# Mutating a minibinder against a pili assembly chaperone

The starting design was a 75-residue minibinder that laid its fifth strand along a strand of its target, a pili assembly chaperone N-terminal domain-containing protein from Rhodobacterales. All structures and binding outcomes here were computed, not measured.

Target sequence: MITFPKLSLLRALALALPLLAMAPNAQAGSVSVSPTRLDGIHSNQTMLTVKAGGRDASLVQLRIVKWKKGTDPNRYSATRNVVVSPPMAKLGPRQELTVRIIRTSKKKPRGQECYRVLIDRLPGPKQRGQTVKLLVRQSVPLCFS

Starting design: MVKISVDKDKKIIKIYLKDDDGESYTIELSISEYNGDEALHIAVYDDDGDLIIEFWFLMDDKSMKKIKKLFKKIL

Co-folded model of the target and the binder:
Amino acid sequence: MITFPKLSLLRALALALPLLAMAPNAQAGSVSVSPTRLDGIHSNQTMLTVKAGGRDASLVQLRIVKWKKGTDPNRYSATRNVVVSPPMAKLGPRQELTVRIIRTSKKKPRGQECYRVLIDRLPGPKQRGQTVKLLVRQSVPLCFS
Amino acid sequence: MVKISVDKDKKIIKIYLKDDDGESYTIELSISEYNGDEALHIAVYDDDGDLIIEFWFLMDDKSMKKIKKLFKKIL
């Protein structure tokens, strides 16, 4: 149990907060995903929309990983049971991409069959002279039932 | 409400945020790697403990050295 009044912690936090603010606004948080949860999917297919923000092109990479619902979202394994198309795209400013997510198994899910969709925004190839490079990953739970 | 804690074993600074509407988030700051390069890592979790978004800030060696020094003071 840590109380707030320790002065050295406050000074360290105060120095860290300006570092977060120094990230370029046009590049930070410039990818949005809809929906943020894909629960209760009764079909073998669903869709996910990725929208690039900011003023620069974004390289977006998508992966599907197997995940047990309710467990650590960072503990997952590779899978071929679900694929995403396209798995990668370059998006212009404010461009939307709707990807198809397809479950390839012919067996009905027993209860909930869960995965995570990992959406990575990579630095664009035209980044120039930047001393800080930002990589962003969003993680969307995906459950078939 | 804002609460800050430290997990010294995992070398993580945790920031708990709870707004007046009951929405809460946990932000975890750490030094980690992306493709073998050291980075400032920030992970954001929702109130169910589910991971929403992660950031890796890759920066030059001088800046990373300063950040590592700050983490050593806290942890």

Binder residues 52, 54, 56 and 58 made backbone hydrogen bonds with target Ser139, Arg137, Leu135 and Lys133, respectively. Each step mutated the running best, and only improvements were carried forward.

## Step 1: leucine 58 to phenylalanine

Binder Leu58 rested against target Leu135. Grafting phenylalanine onto this position improved the predicted grip, giving a new running best. Phe58 kept the backbone bond and packed against both Lys133 and Leu135, so the ring probably covered more nonpolar surface.

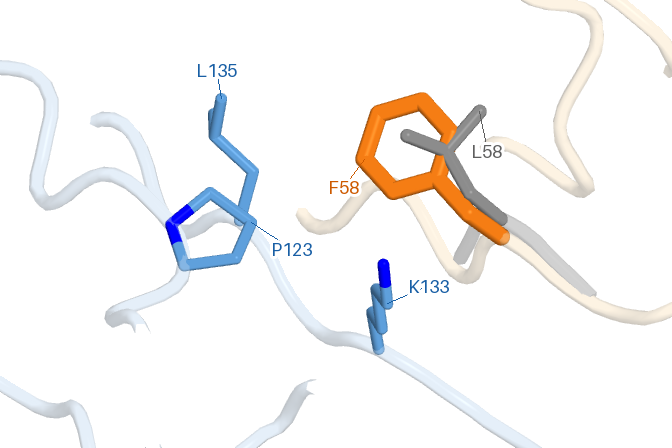
Leucine 58 (gray) to phenylalanine (orange), with target Pro123, Lys133 and Leu135 in blue. Dashes in these pictures mark polar contacts in a single prediction; the discussion ignores those that don't recur across predictions.

## Step 2: tryptophan 56 to leucine, phenylalanine 57 to glutamine

Binder Trp56 lay on target Leu135 and Arg137, and Phe57 on Leu19, Val132 and Leu134. Predicted binding was severely impaired. The variant could not be placed reliably; losing two neighboring rings may have removed too much hydrophobic packing.

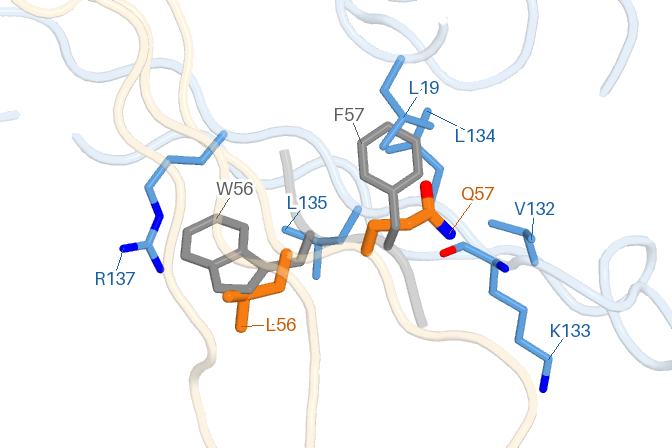
Tryptophan 56 to leucine and phenylalanine 57 to glutamine, overlaid on the earlier pose near target Val132, Leu134, Leu135 and Arg137.

## Step 3: valine 2 to glutamate, phenylalanine 58 to lysine

Val2, in the binder's first strand, grazed target Leu13, while Phe58 covered Lys133 and Leu135. Swapping in both charged residues left a much weaker predicted binder. Glu2 made no lasting contact, and Lys58 kept only its backbone bond. Binder Tyr34 also lost its hydrogen bond to Asp120, and Phe57 left Val132. Lysine plausibly suffered beside the positive Lys133, though neither mutation was isolated.

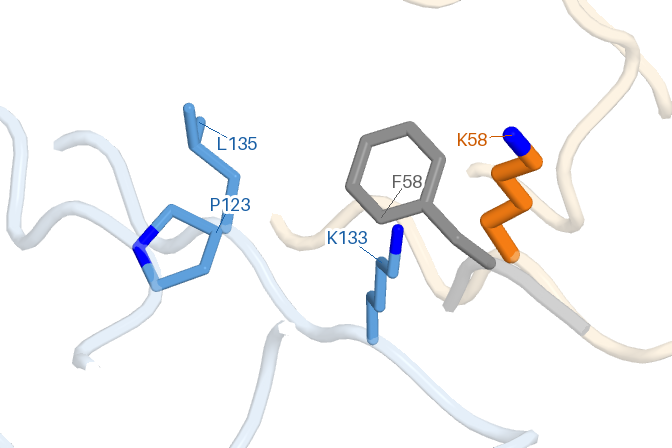
Phenylalanine 58 to lysine, near target Pro123, Lys133 and Leu135.

## Step 4: lysine 69 to glutamate, isoleucine 74 to valine

In the binder's helix, Lys69 had no consistent target partner and Ile74 touched target Ser8 and Ala12. Per the model, the pair left recognition about the same. Glu69 stayed free and Val74 only brushed Ala12, suggesting that this packing mattered little.

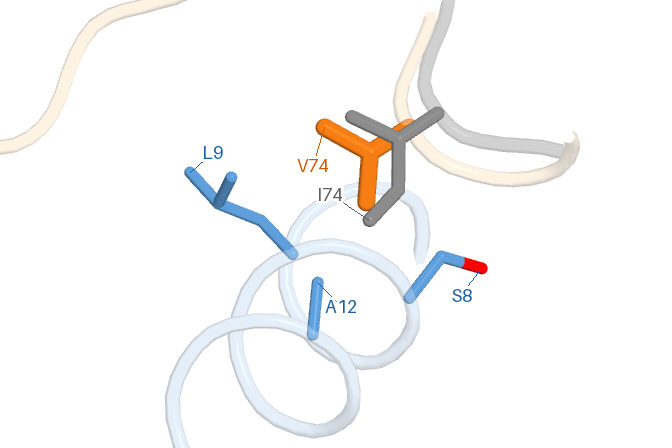
Isoleucine 74 to valine, near target Ser8, Leu9 and Ala12.

## Step 5: isoleucine 4 to leucine, lysine 73 to tryptophan

Ile4, in the binder's first strand, touched target Leu9 and Leu13, and helical Lys73 sat near the target's like-charged Arg11. The pair was a predicted non-event for binding. Neither replacement held a contact, while binder Leu51 picked up Ser139. Both sites were probably peripheral.

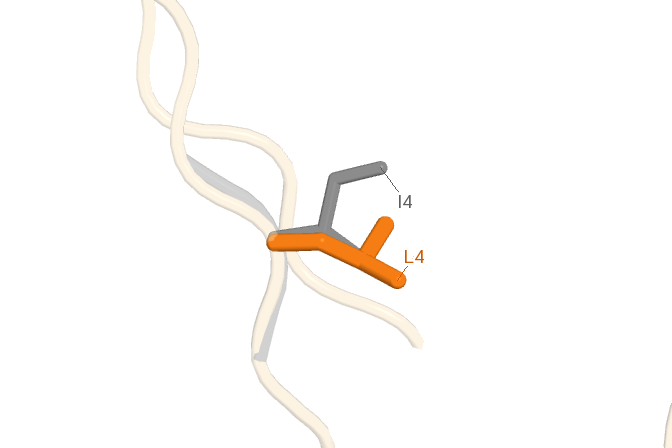
Isoleucine 4 to leucine, with the old binder overlaid on the new pose and no target residue near enough to draw.

## Step 6: glutamate 54 to glycine

Binder Glu54 packed against target Arg137, its backbone partner. Putting glycine there loosened the predicted grip. The backbone bond survived and binder Leu51 gained Ser139, but the Arg137 packing vanished. Glycine's flexibility and lack of an opposing charge may also have hurt.

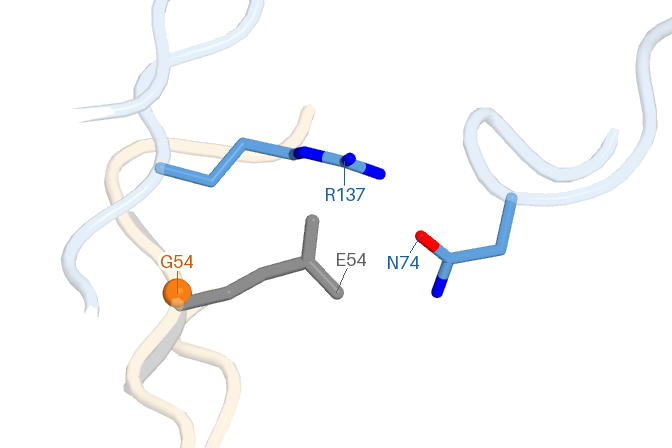
Glutamate 54 to glycine, near target Asn74 and Arg137.

## Step 7: tyrosine 34 to glutamate, leucine 51 to isoleucine

Tyr34, in the binder's third strand, hydrogen-bonded to target Asp120 and lay against it and Leu135; loop residue Leu51 touched target Pro73. Predicted binding improved, and both mutations joined the running best. Glu34 kept Leu135 and formed a salt bridge with Arg137, which binder Glu54 stopped packing against. Ile51 stayed on Pro73. The charge pair was a plausible cause, but isoleucine may have contributed.

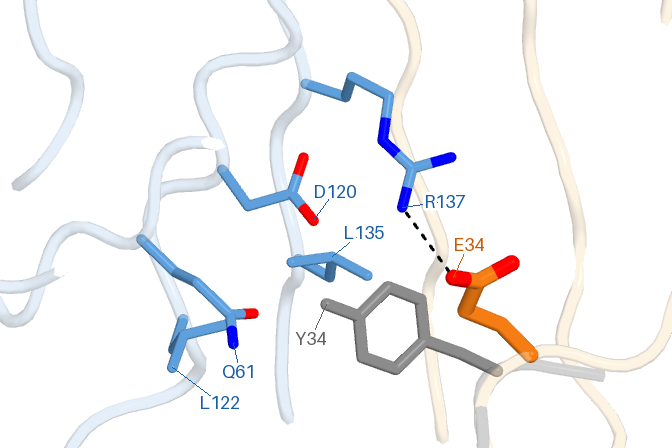
Tyrosine 34 to glutamate, near target Asp120, Leu135 and Arg137.

## Step 8: isoleucine 42 to valine, phenylalanine 58 to alanine

Ile42, in the binder's fourth strand, skimmed target Leu20, and Phe58 leaned on Lys133. Swapping in the smaller residues left a weaker predicted binder. Val42 lost contact and Ala58 retained only its backbone bond, although binder Met59 reached Val132. The missing ring seemed the likelier cause.

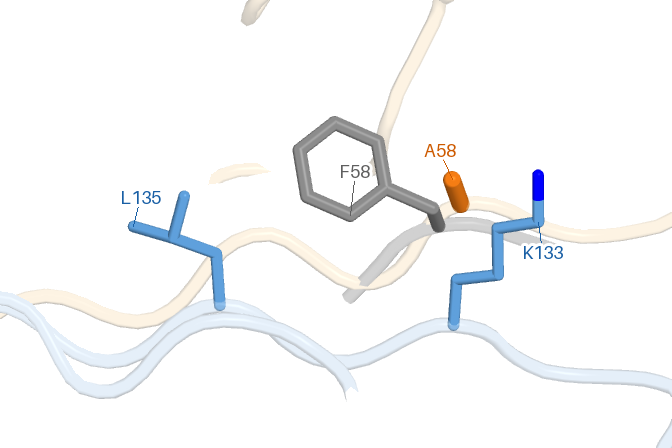
Phenylalanine 58 to alanine, near target Lys133 and Leu135.

## Step 9: isoleucine 51 to threonine

Binder Ile51 sat against target Pro73. Per the model, threonine greatly impaired recognition. The pose shifted, with Thr51 hydrogen-bonding to the backbone of target Thr36. The binder gained backbone bonds to Arg116 and Ser139, but lost its Asp50 salt bridge to Arg116, Tyr45 bond to Asn74 and Leu40 contact with Leu19. A small polar residue apparently could not replace the nonpolar anchor on proline.

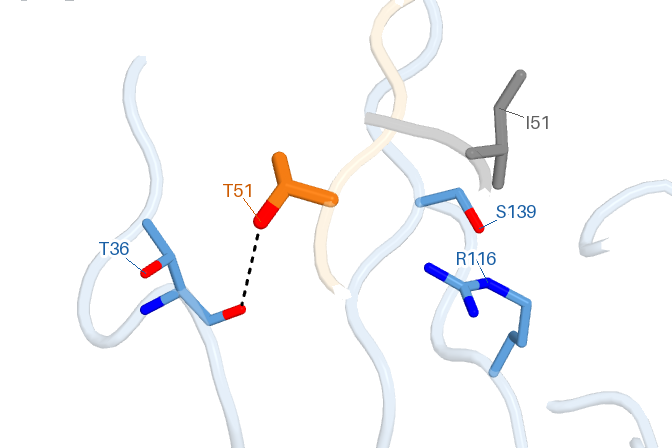
Isoleucine 51 to threonine, with the old binder overlaid on the new pose near target Thr36, Arg116 and Ser139.

## Step 10: isoleucine 53 to valine

Ile53, in the binder's pairing strand, contacted target Val136 and Gln138. Valine was essentially neutral for predicted binding. It only grazed those residues and Arg137, but its similarly branched, strand-favoring shape probably sufficed.

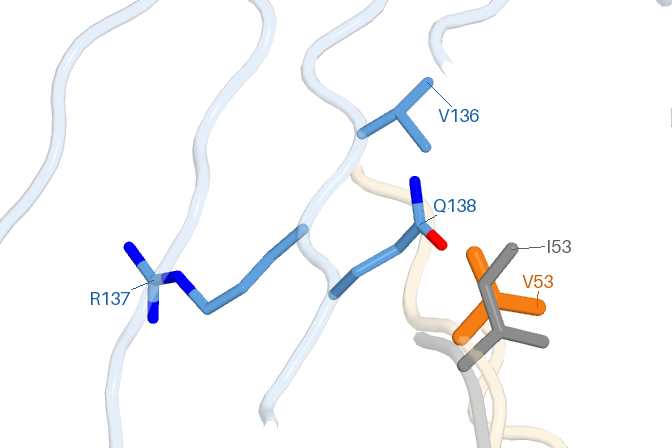
Isoleucine 53 to valine, near target Val136, Arg137 and Gln138.

## Step 11: glutamate 34 to tyrosine, phenylalanine 58 to leucine

Binder Glu34 touched target Leu135 and bridged to Arg137, while Phe58 lay on Lys133. Grafting the original residues back loosened the predicted grip. Tyr34 kept Leu135 without the salt bridge, and Leu58 still contacted Lys133. The lost charge pair and the smaller side chain at 58 may both have counted.

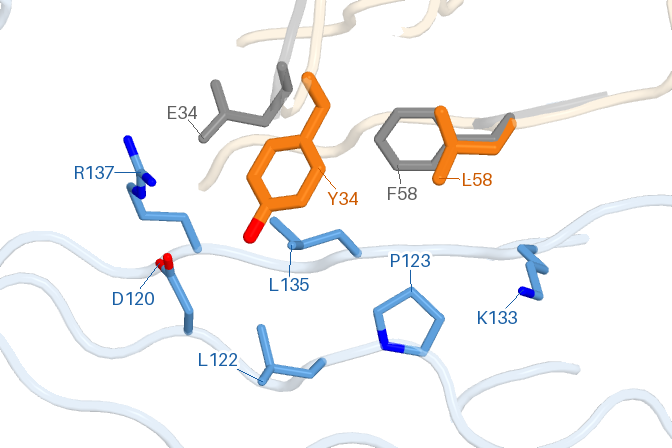
Glutamate 34 to tyrosine and phenylalanine 58 to leucine, near target Lys133, Leu135 and Arg137.

## Step 12: phenylalanine 55 to arginine

Phe55, midway along the binder's pairing strand, nestled against target Ala23, Leu134 and Val136. Computed binding under arginine was severely impaired. No dependable pose emerged, probably because this nonpolar patch could not accommodate a charge.

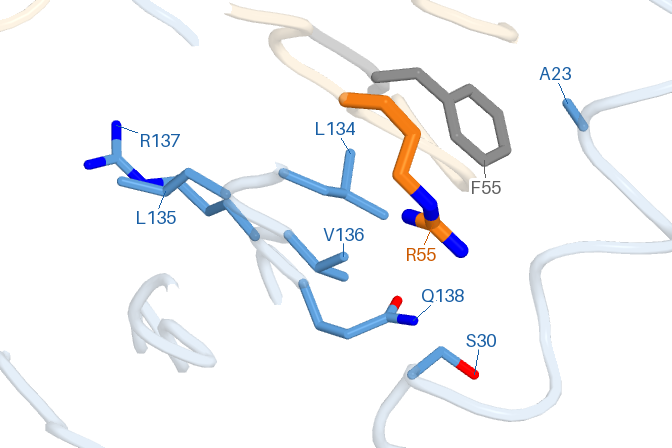
Phenylalanine 55 to arginine, with target Ala23, Leu134 and Val136.

## Step 13: leucine 70 to tyrosine

Leu70, in the binder's helix, touched target Arg11 and Leu15. Swapping in tyrosine left a roughly equal predicted binder. Tyr70 kept only Leu15, again suggesting that the helix contacts were secondary.

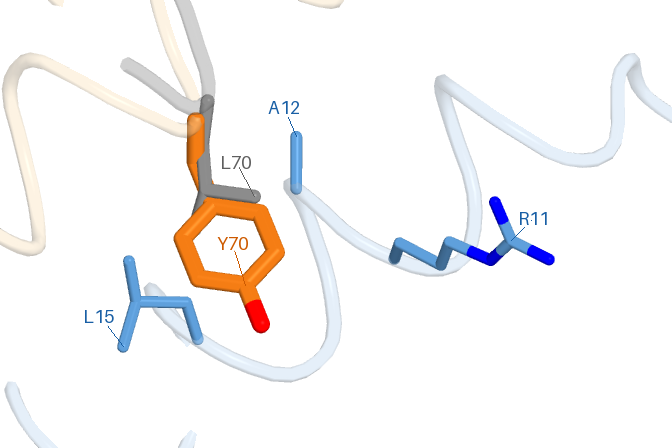
Leucine 70 to tyrosine, near target Arg11, Ala12 and Leu15.

## Step 14: glutamate 34 to aspartate, leucine 75 to phenylalanine

Binder Glu34 engaged target Leu135 and Arg137, whereas the terminal Leu75 had no stable contact. Per the model, recognition stayed about the same. Asp34 kept only the salt bridge, and Phe75 remained free. Binder Phe58 moved its packing from Lys133 to Leu135, Glu54 packed against Arg137 again, and Asp60 paired backbones with target Thr131. Charge at 34 seemed to matter more than length.

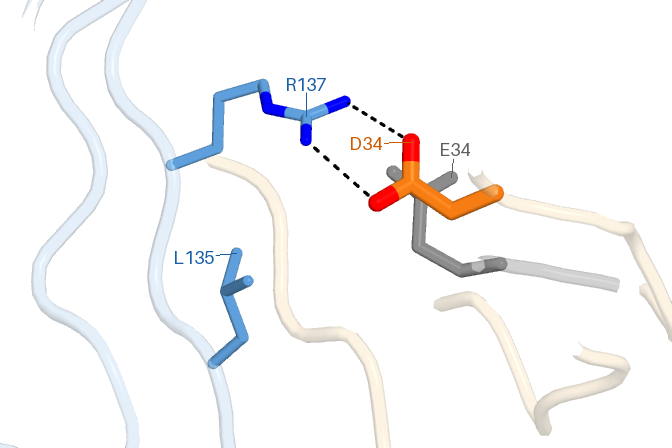
Glutamate 34 to aspartate, near target Leu135 and Arg137.

## Step 15: isoleucine 51 to lysine, phenylalanine 57 to isoleucine

Binder Ile51 touched target Pro73, and Phe57 covered Ala23, Val132 and Leu134. The pair was a predicted loss for binding. Lys51 kept Pro73 and added a hydrogen bond to Asn74, but Ile57 merely brushed Val132, Lys133 and Leu134. Binder Glu54 regained its Arg137 packing, and Leu70 left Leu15. Thinner packing at 57 was a likely cause, though it was not isolated.

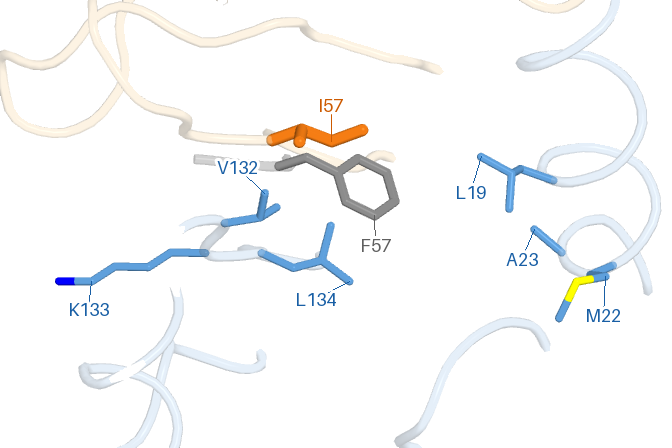
Phenylalanine 57 to isoleucine, near target Ala23, Val132 and Leu134.

## Step 16: isoleucine 4 to valine, tryptophan 56 to phenylalanine

Binder Ile4 touched target Leu9 and Leu13, and Trp56 lay across Leu135 and Arg137. Grafting both mutations onto the running best improved its predicted grip, and they were kept. Val4 lost contact, while Phe56 retained tryptophan's partners in a shifted pose. Binder Tyr45 gained Pro73, and Glu54 bonded to Asn74 and packed against Arg137; Glu34 left Leu135 and Leu70 left Leu15. The smaller ring may have let the strand settle better, but neither mutation was tested alone.

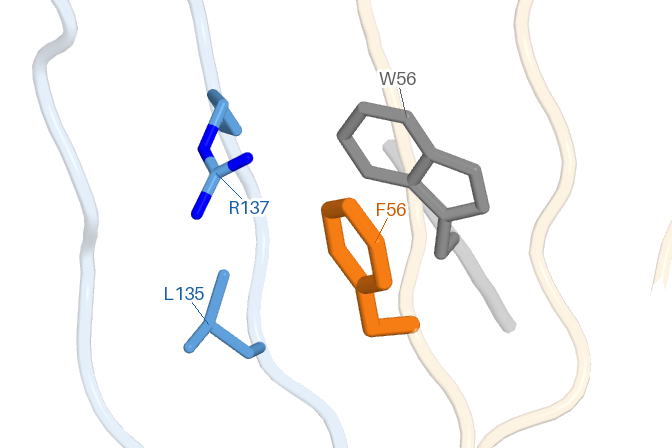
Tryptophan 56 to phenylalanine, near target Leu135 and Arg137.

## The final design and what the target wants

The overall best came from step 16 and was predicted to bind far better than the start. Its new residues were Val4, Glu34, Ile51, Phe56 and Phe58.

Final design: MVKVSVDKDKKIIKIYLKDDDGESYTIELSISEENGDEALHIAVYDDDGDIIIEFFFFMDDKSMKKIKKLFKKIL

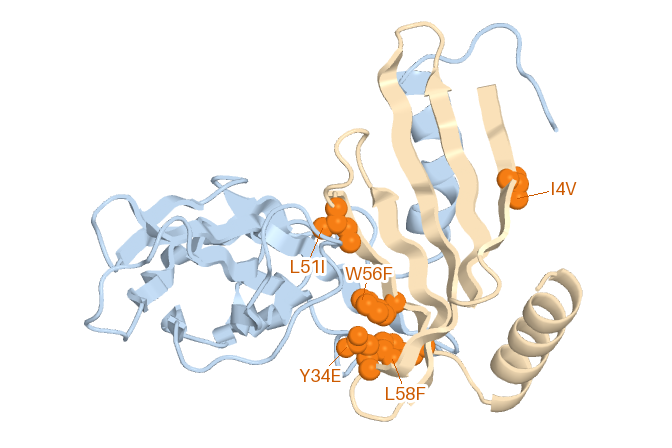
The final complex, with the target pale blue, the binder pale orange and the mutated side chains as orange spheres.

The predictions favored a binder strand paired with target Lys133 to Arg137 and carrying phenylalanines at 55 through 58. On one face, 55 and 57 covered target Val132, Leu134 and Val136, helped by a branched nonpolar residue at 53. On the other, 56 and 58 lay against Lys133, Leu135 and Arg137.

Around that core, they favored acidic binder residues at 34 and 54 near target Arg137, and a nonpolar residue at 51 against Pro73. Binder Tyr45 and Asp50 held Asn74 and Arg116 but were never mutated, while the helix tolerated the changes tried. The predictions argued against threonine at 51, glycine at 54 and arginine at 55, and, mostly from paired mutations, against removing the rings at 56 to 58.